Editing a nanobody against a PadR-domain protein

The target is the transcription regulator PadR N-terminal domain-containing protein from Actinomycetes.

Target sequence: MTGPTRAVLHVFLSADDVDHYGLAIGAATRLPSGTVHPILARLEGLDWLSSRWEDVDPADAGRPRRRLYRLTESGRTQARAAVAAADERRARLARRPALTPVQP

Starting nanobody, numbered sequentially along the chain: EVQLVESGGGVVQPGGSLRLSCAASGFTFSNHAMYWYRQAAGIERELIARILDASSIYYVDSVKGRFTISRDNSENTMYLQMNSLRAEDTGLYYCAALLRDPSSGRVRLYWGQGTLVTVSS

Computed backbone of the complex, before any changes:
């Protein structure tokens, strides 16, 4: 799991059971749209996310409809496991001494 | 520096109303989802409302029809209008924003200090 993917999953896990959209995810993670959208597409392809168009009239909202994403039931379980594994790996690396310098 | 400052809490009778405010600074307010949580004594904080914009709002079932979340992006302020208050609404009400922590790289909720709402007869 990459750092950007972990950050995107943190958005969904921190405010679960609500919809998110790309611009707000980008703002929360400080990732560019070119990074966020491929991650969302990949997670949707894994059935970790589902998406829908928001139920608004664009004329009333004064803007185009947004694509809204949320965790699937399977995605919630998988995302929690994947983030926990990534956090454990990161914690182990942070505790690891420099046992193999540039030239042992 | 991220700051979230809640205000408007107080003591009211059942059936009464309060309006909470959250003044935000230190980030670009207009494109961030903003959240209201509440915490009763001995219970975990619960999400009660979230706003993206006026067309994209979430409420937990226990407050639907009684609470109204709104925001004024020109004032960097979010509001919670609470009507028909009940004893079970008593608690500490927090404003929150979901932001990246530059020191850790984690996305997390940033919290205000909370404003106390007491509904008592």
């Amino acid at each position: 799991m990459t750092g950007p993917t972990r950050a995107v999953l943190h958005v969904f896990l921190s405010a679960d059971d609500v919809d998110h959209y790309g611009l707000a995810i980008g703002a929360a993670t400080r990732l560019p749209s070119g990074t966020v959208h491929p991650i969302l597409a990949r997670l949707e392809g894994l059935d970790w996310l589902s998406s829908r168009w928001e139920d608004v009239d664009p004329a009333d909202a004064g803007r185009p409809r947004r694509r809204l994403y949320r965790l699937t039931e399977s995605g919630r379980t998988q995302a929690r496991a994947a983030v926990a594994a990534a956090d454990e790996r990161r914690a182990r690396l942070a505790r690891r001494p420099a046992l193999t310098p540039v030239q042992p | 520096e991220v700051q979230l400052v809640e205000s408007g809490g107080g003591v009211v009778q059942p059936g009464g109303s309060l309006r909470l405010s959250c003044a935000a600074s230190g980030f670009t307010f207009s494109n961030h989802a903003m959240y209201w949580y509440r915490q009763a004594a001995g219970i975990e904080r619960e999400l009660i409302a979230r706003i993206l914009d006026a067309s994209s709002i979430y409420y937990v079932d226990s407050v639907k029809g009684r609470f109204t979340i709104s925001r004024d992006n020109s004032e960097n302020t979010m509001y919670l209008q609470m009507n028909s208050l009940r004893a079970e609404d008593t608690g500490l009400y927090y404003c929150a924003a979901l932001l990246r922590d530059p020191s850790s790289g984690r996305v997390r909720l940033y919290w205000g200090q909370g404003t106390l709402v007491t509904v008592s007869s």

Every structure and effect described here comes from a computer's prediction of the interface, with nothing measured.

Is the nanobody variant L52V+R100T+V107A predicted to improve on the starting design, our first reference? Prediction: no, a step backward. In the reference, binder L52 rests on target Y21, R100 pairs its backbone with target A28, and V107 nestles among target A7, H10, V11, A28 and T29. The variant has no reliable pose, so lost nonpolar contact is only a possible cause.

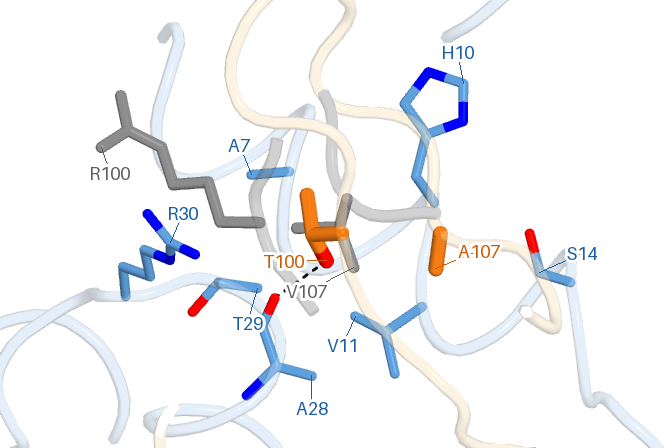
V107A and R100T near target V11, A28 and R30, with old side chains gray, new ones orange and target residues blue. Each close-up shows one of several predicted models, with close polar atoms joined by dashes; the text goes by what most predictions agree on, which may be fewer bonds.

Does H32I+L52V+L109Q weaken or strengthen association with the target? Prediction: it does neither, so the reference stays. Isoleucine still touches target A27 but cannot make histidine's hydrogen bond to its backbone. Gains elsewhere may compensate: V52 touches target A24 as well as Y21, and binder S55 hydrogen bonds to target R66. Position 109 only grazes target S14 either way.

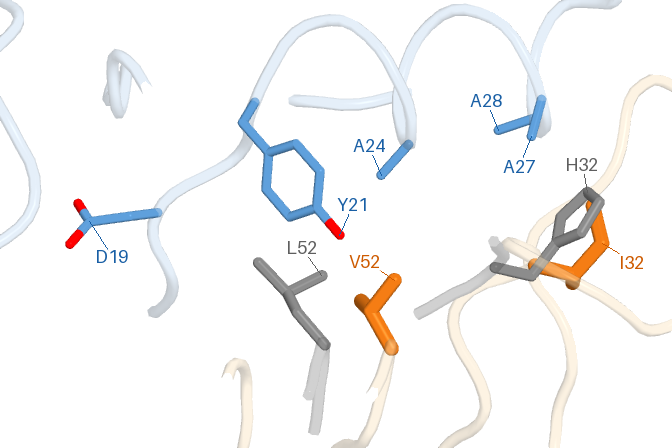
L52V and H32I beside target Y21, A24 and A27.

Would you keep F29I+H32N+R100L or drop it? Prediction: drop it; binding suffers. Binder F29 has no lasting target contact, while H32 and R100 hold the neighboring target residues A27 and A28. The variant cannot be placed with confidence, and no single edit can take the blame.

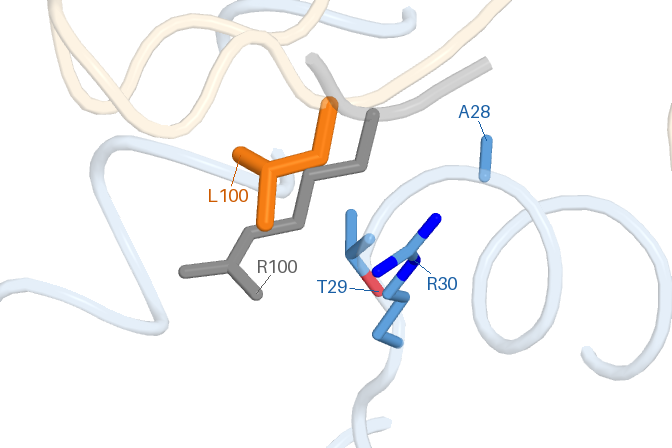
R100L beside target A28, T29 and R30.

Does binding rise after F29I alone? Prediction: no, it falls. Contacts do not explain this, since F29 makes no steady ones. Phenylalanine here in CDR1, the first binding loop, often points into a nanobody's core, so it may support the loop that carries H32.

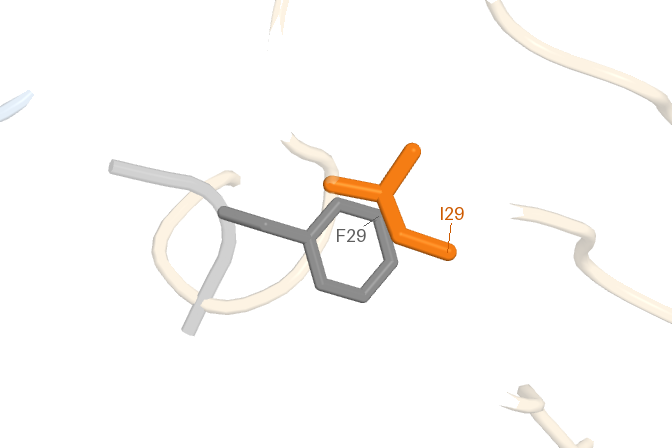
F29I, with no target residue close enough to draw.

Is R50K+R100G+S104R worth synthesizing for tighter binding? Prediction: no, it probably binds worse. In the reference, R50 lies against target V18 and hydrogen bonds to the backbone of target D19, while R100 and S104 bond through their backbones to target A28 and R90. No dependable pose emerges, though lysine's shorter reach or glycine's flexibility could loosen these links.

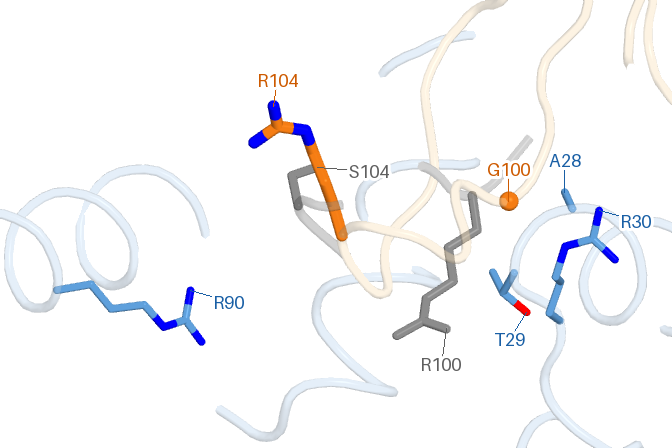
R100G and S104R near target A28, R30 and R90.

H32W+L98Y+R106H: good idea or bad idea for binding? Prediction: bad idea; binding drops. H32 and L98 fit against small target residues, A27 for the first and V11 and A28 for the second, where larger rings may crowd. Histidine is also unlikely to preserve R106's salt bridge to target D87. The uncertain pose leaves both explanations open.

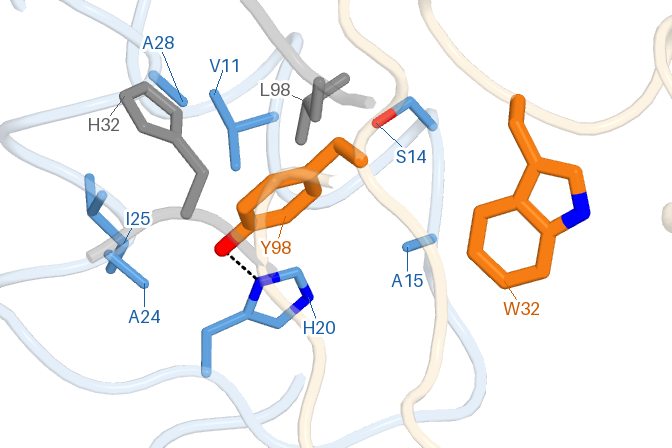
L98Y and H32W among target V11, A24 and A28.

Is R50H+L52R+V107Q expected to improve on the reference? Prediction: no, it loses ground. The edits shorten the side chain that reaches target D19 and put polar groups where L52 meets target Y21 and V107 meets target A7 and V11. Burying such groups is usually costly, although the new contacts cannot be trusted here.

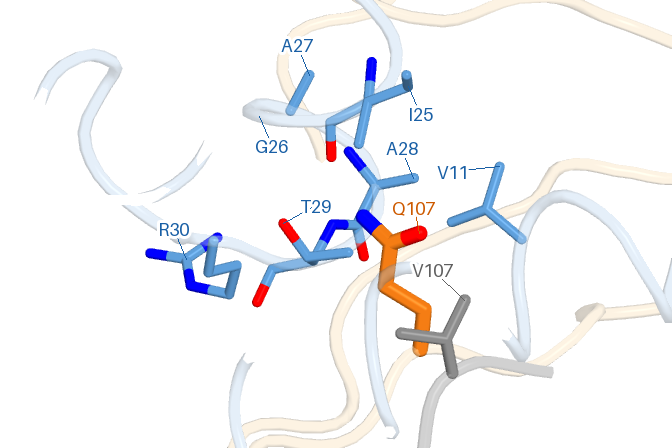
V107Q laid onto the reference pose near target V11, A28 and T29.

Should Y35I+L98I+S104D be kept or dropped? Prediction: drop it; binding weakens. Binder Y35 normally leans on target A15, L98 on target V11 and A28, and the S104 backbone bonds to target R90. The variant finds no convincing placement. Isoleucine branches close to the backbone and may fill these spaces poorly.

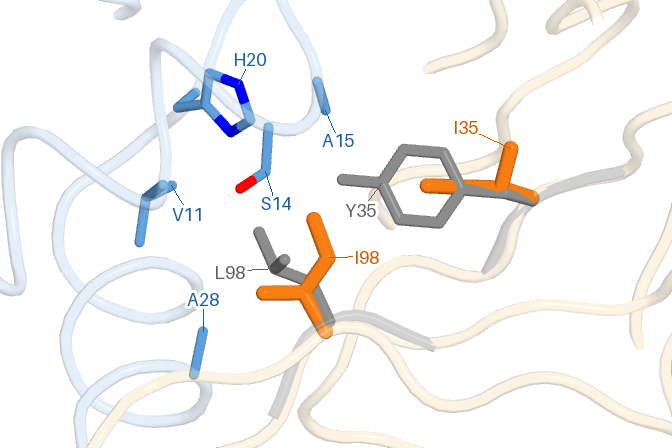
L98I and Y35I overlaid on the reference pose beside target V11, A15 and A28.

Does binding go up with N31R+L98I+V107T? Prediction: no, it goes down. Binder N31 only skims target A24 and A27, whereas L98 and V107 share the nonpolar patch around target V11 and A28. Threonine matches valine's shape but brings a hydroxyl that may not suit this patch. With three edits and no settled pose, that remains a guess.

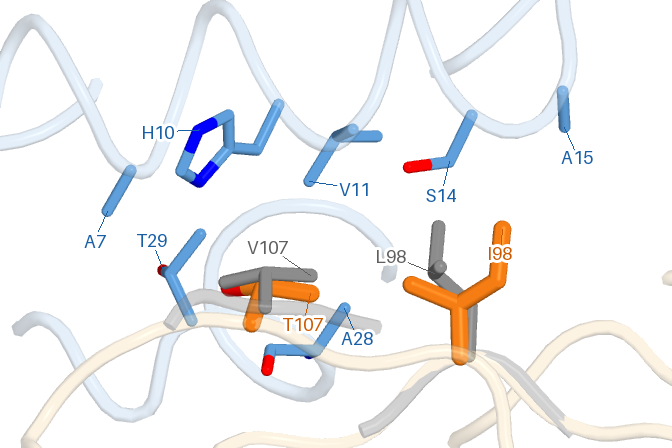
V107T and L98I overlaid on the reference pose near target H10, V11 and A28.

Is P102R worth making if the goal is tighter binding? Prediction: no, it probably binds worse. Binder P102 has no persistent target contact, so contacts offer no explanation. Proline restricts the backbone and may help hold CDR3, the third binding loop, in shape.

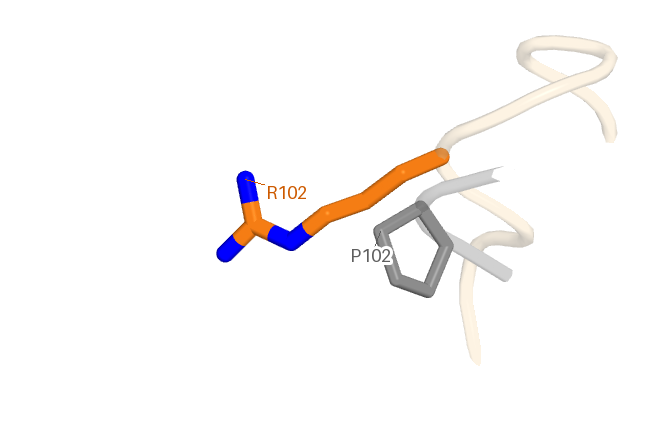
P102R, with no target residue near enough to show.

And R108P: good idea or bad idea? Prediction: good idea; affinity rises sharply, and this variant becomes the reference. R108 has no steady target contact, and proline only brushes target S14. The pose shifts, with binder L98 leaving target V11 and V107 leaving target T29, so new contacts hardly account for the gain. Proline may stiffen CDR3 in a favorable shape, or removing a positive charge may help near an arginine-rich site.

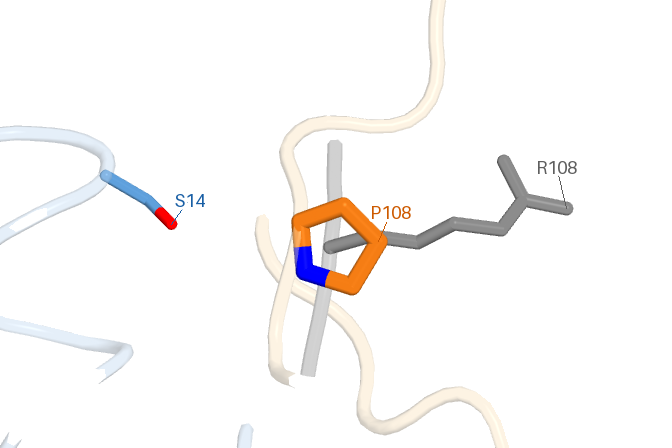
R108P beside target S14.

Is H32N predicted to improve on this new reference? Prediction: no, a large step backward. Histidine rests on target A27 and hydrogen bonds to its backbone, while the smaller asparagine scarcely reaches target A27 and A28. The binder shifts and gains contacts, including bonds from S55 to target R63 and R100 to target T29, without recovering. Since isoleucine is tolerated in an earlier combination, snug contact may matter more here than the hydrogen bond.

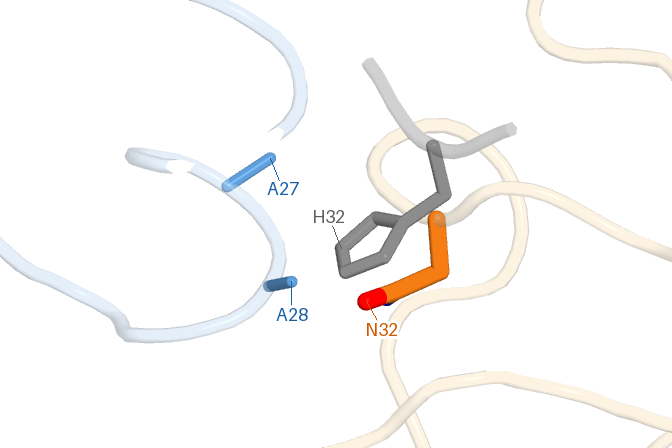
H32N beside target A27 and A28.

Does H32N+R100F+P108R weaken or strengthen the association? Prediction: it weakens it greatly, leaving no credible pose. This variant repeats the damaging edit beside target A27 and undoes the helpful proline. Those two could explain the loss, so it says little about phenylalanine at position 100, next to target A28 and T29.

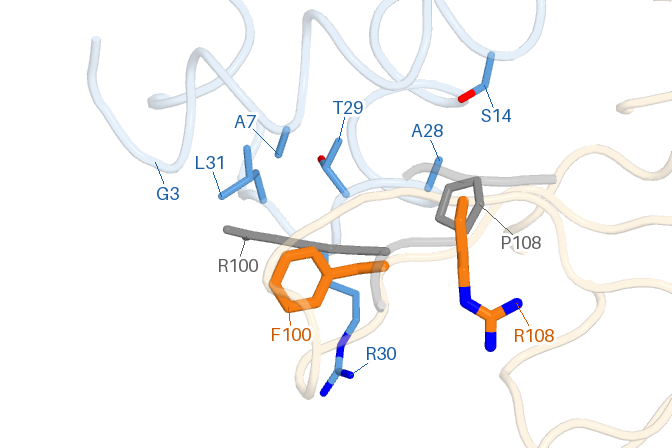
R100F and P108R near target S14, T29 and R30.

Would you keep S56G+R100L+S104T or drop it? Prediction: keep it; binding improves, and all three edits join the reference. L100 retains the backbone bond to target A28 and the contact with target T29, and adds contact with target R30. Leucine may suit that spot by offering nonpolar surface without a repelling charge. T104 preserves the backbone bonds to target R6 and R90, while G56 gives up serine's hydrogen bonds to target E54, R63 and R66. The credit belongs to the combination, as no variant isolates these edits.

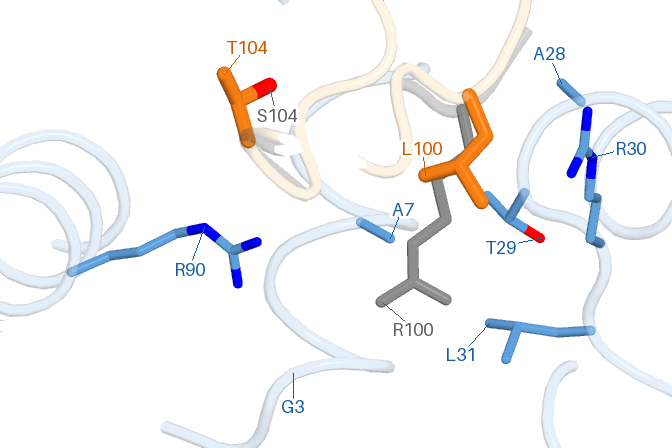
R100L and S104T near target A28, T29, R30 and R90.

Does binding rise after G56E? Prediction: no, it falls. Glycine only grazes target R66. Glutamate might seem a natural partner for that arginine, but it lands near target E54 and the pose shifts. Repulsion between the two acids is a plausible cause.

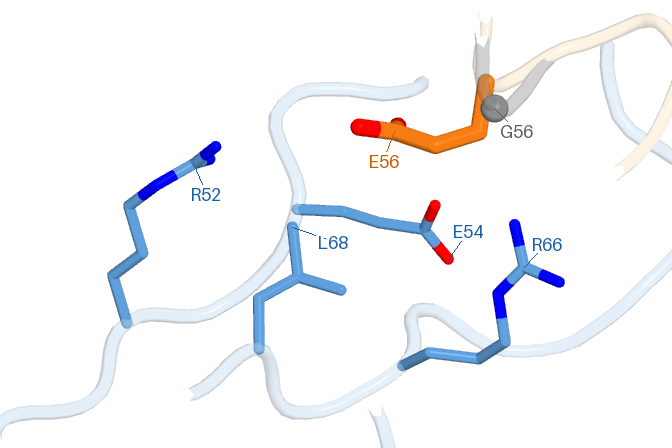
G56E near target E54 and R66.

Is H32W+D53E+G105W worth synthesizing for a tighter grip? Prediction: no, it probably binds far worse. In the reference, H32 fits against target A27, D53 forms salt bridges with target R63 and R66, and the G105 backbone bonds to target R6. All three replacements are larger and may disturb those fits, but there is no reliable pose to show which does.

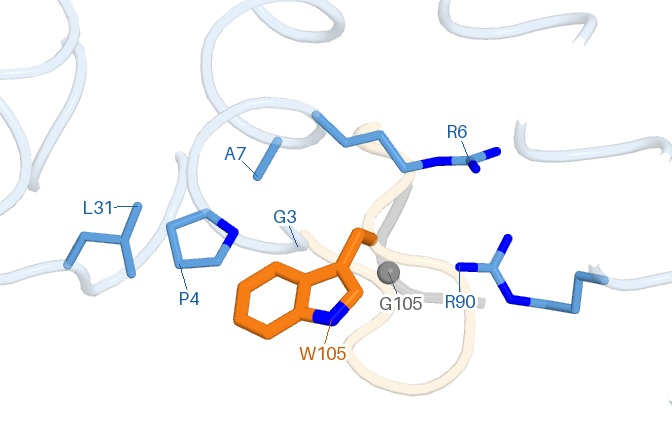
G105W near target R6, A7 and R90.

H32M+D53Q+G56Y: good idea or bad idea? Prediction: bad idea; binding drops. M32 keeps contact with target A27 but loses the hydrogen bond, and neutral Q53 trades both salt bridges for a faint touch on target L23. Y56 lies against target R63 and R66 and hydrogen bonds to the latter. In the shifted pose, binder Y35 and L47 also reach target V18, and Y37 bonds to target D17. These additions apparently cannot repay the lost bonds.

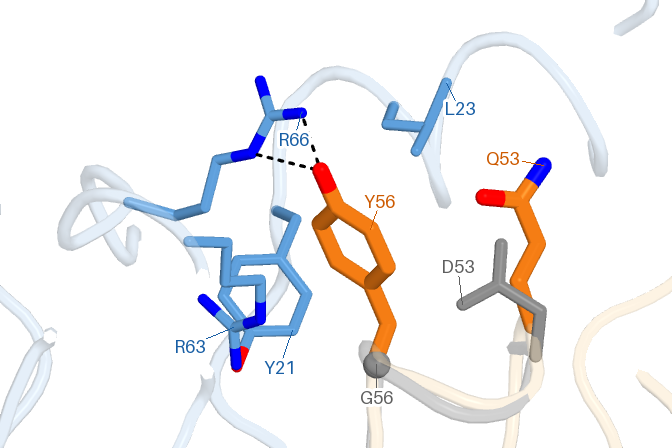
G56Y and D53Q near target L23, R63 and R66, with the old binder laid onto the new pose.

Is L52R expected to be an improvement on the reference? Prediction: no, a major setback, with no trustworthy pose. Leucine sits against target Y21, as valine does in an earlier variant. Arginine is longer and charged, so it may fit poorly there and be repelled by nearby target R66.

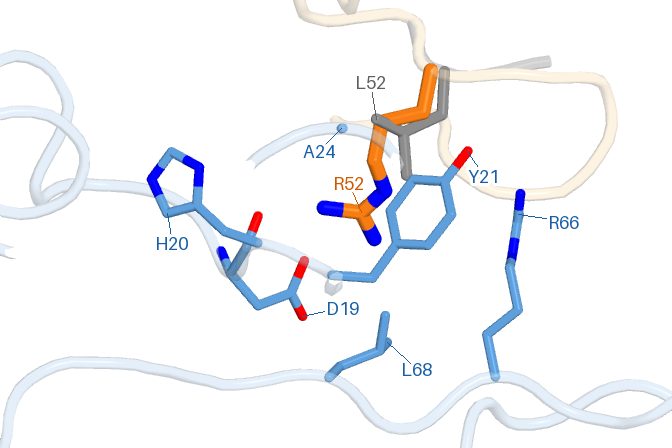
L52R laid onto the reference pose near target Y21, A24 and R66.

Does T104Y weaken or strengthen the association? Prediction: it weakens it severely. T104 bonds to target R6 and R90 through its backbone, just as serine does. The variant's placement is uncertain, but a bulky ring may keep the loop from approaching closely enough to make those bonds.

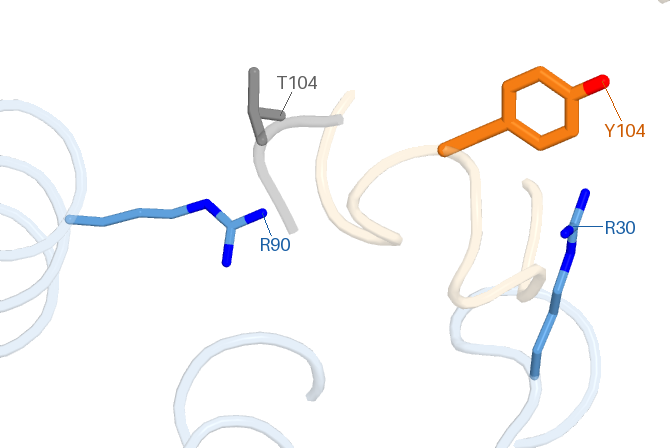
T104Y laid onto the reference pose beside target R30 and R90.

The best design overall carries S56G+R100L+S104T+R108P. It is predicted to bind far better than the starting nanobody, with moderate confidence in its modelled interface.

Final sequence: EVQLVESGGGVVQPGGSLRLSCAASGFTFSNHAMYWYRQAAGIERELIARILDASGIYYVDSVKGRFTISRDNSENTMYLQMNSLRAEDTGLYYCAALLLDPSTGRVPLYWGQGTLVTVSS

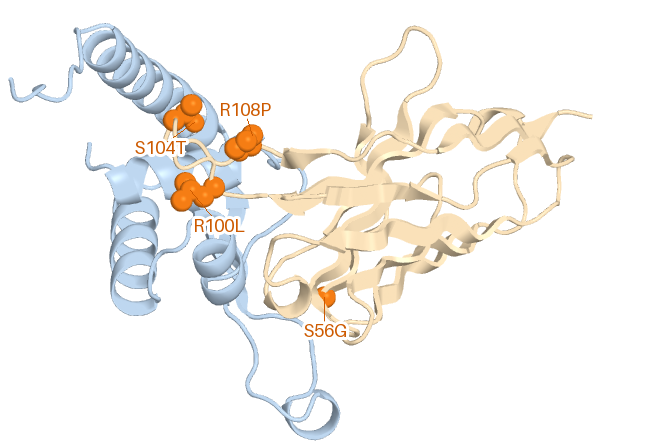
The final complex, with the target pale blue, the binder pale orange and side chains that differ from the start as orange spheres.

So what does this target want from a binder? The predictions favor compact nonpolar side chains in CDR3: V107 against target A7, H10, V11 and A28, L98 against target V11, and L100 against target T29 and R30. Binder residues 102 to 105 offer their backbone to target R6 and R90, which seems to call for small residues at 104 and 105, while binder R106 pairs with target D87. Proline at 108 is the one edit that shows a predicted gain on its own.

In the other loops, the predictions favor H32 fitted against target A27, a modest nonpolar side chain at 52 on target Y21, and matched charges, with R50 facing target D19 and D53 facing target R63 and R66. Binder Y35 and Y58 add aromatic contact with target A15 and V18. The single edits argue against asparagine at 32, arginine at 52, glutamate at 56 and tyrosine at 104. They also favor keeping binder F29 and P102, whose value, like that of P108, may lie in shaping the loops that meet the target.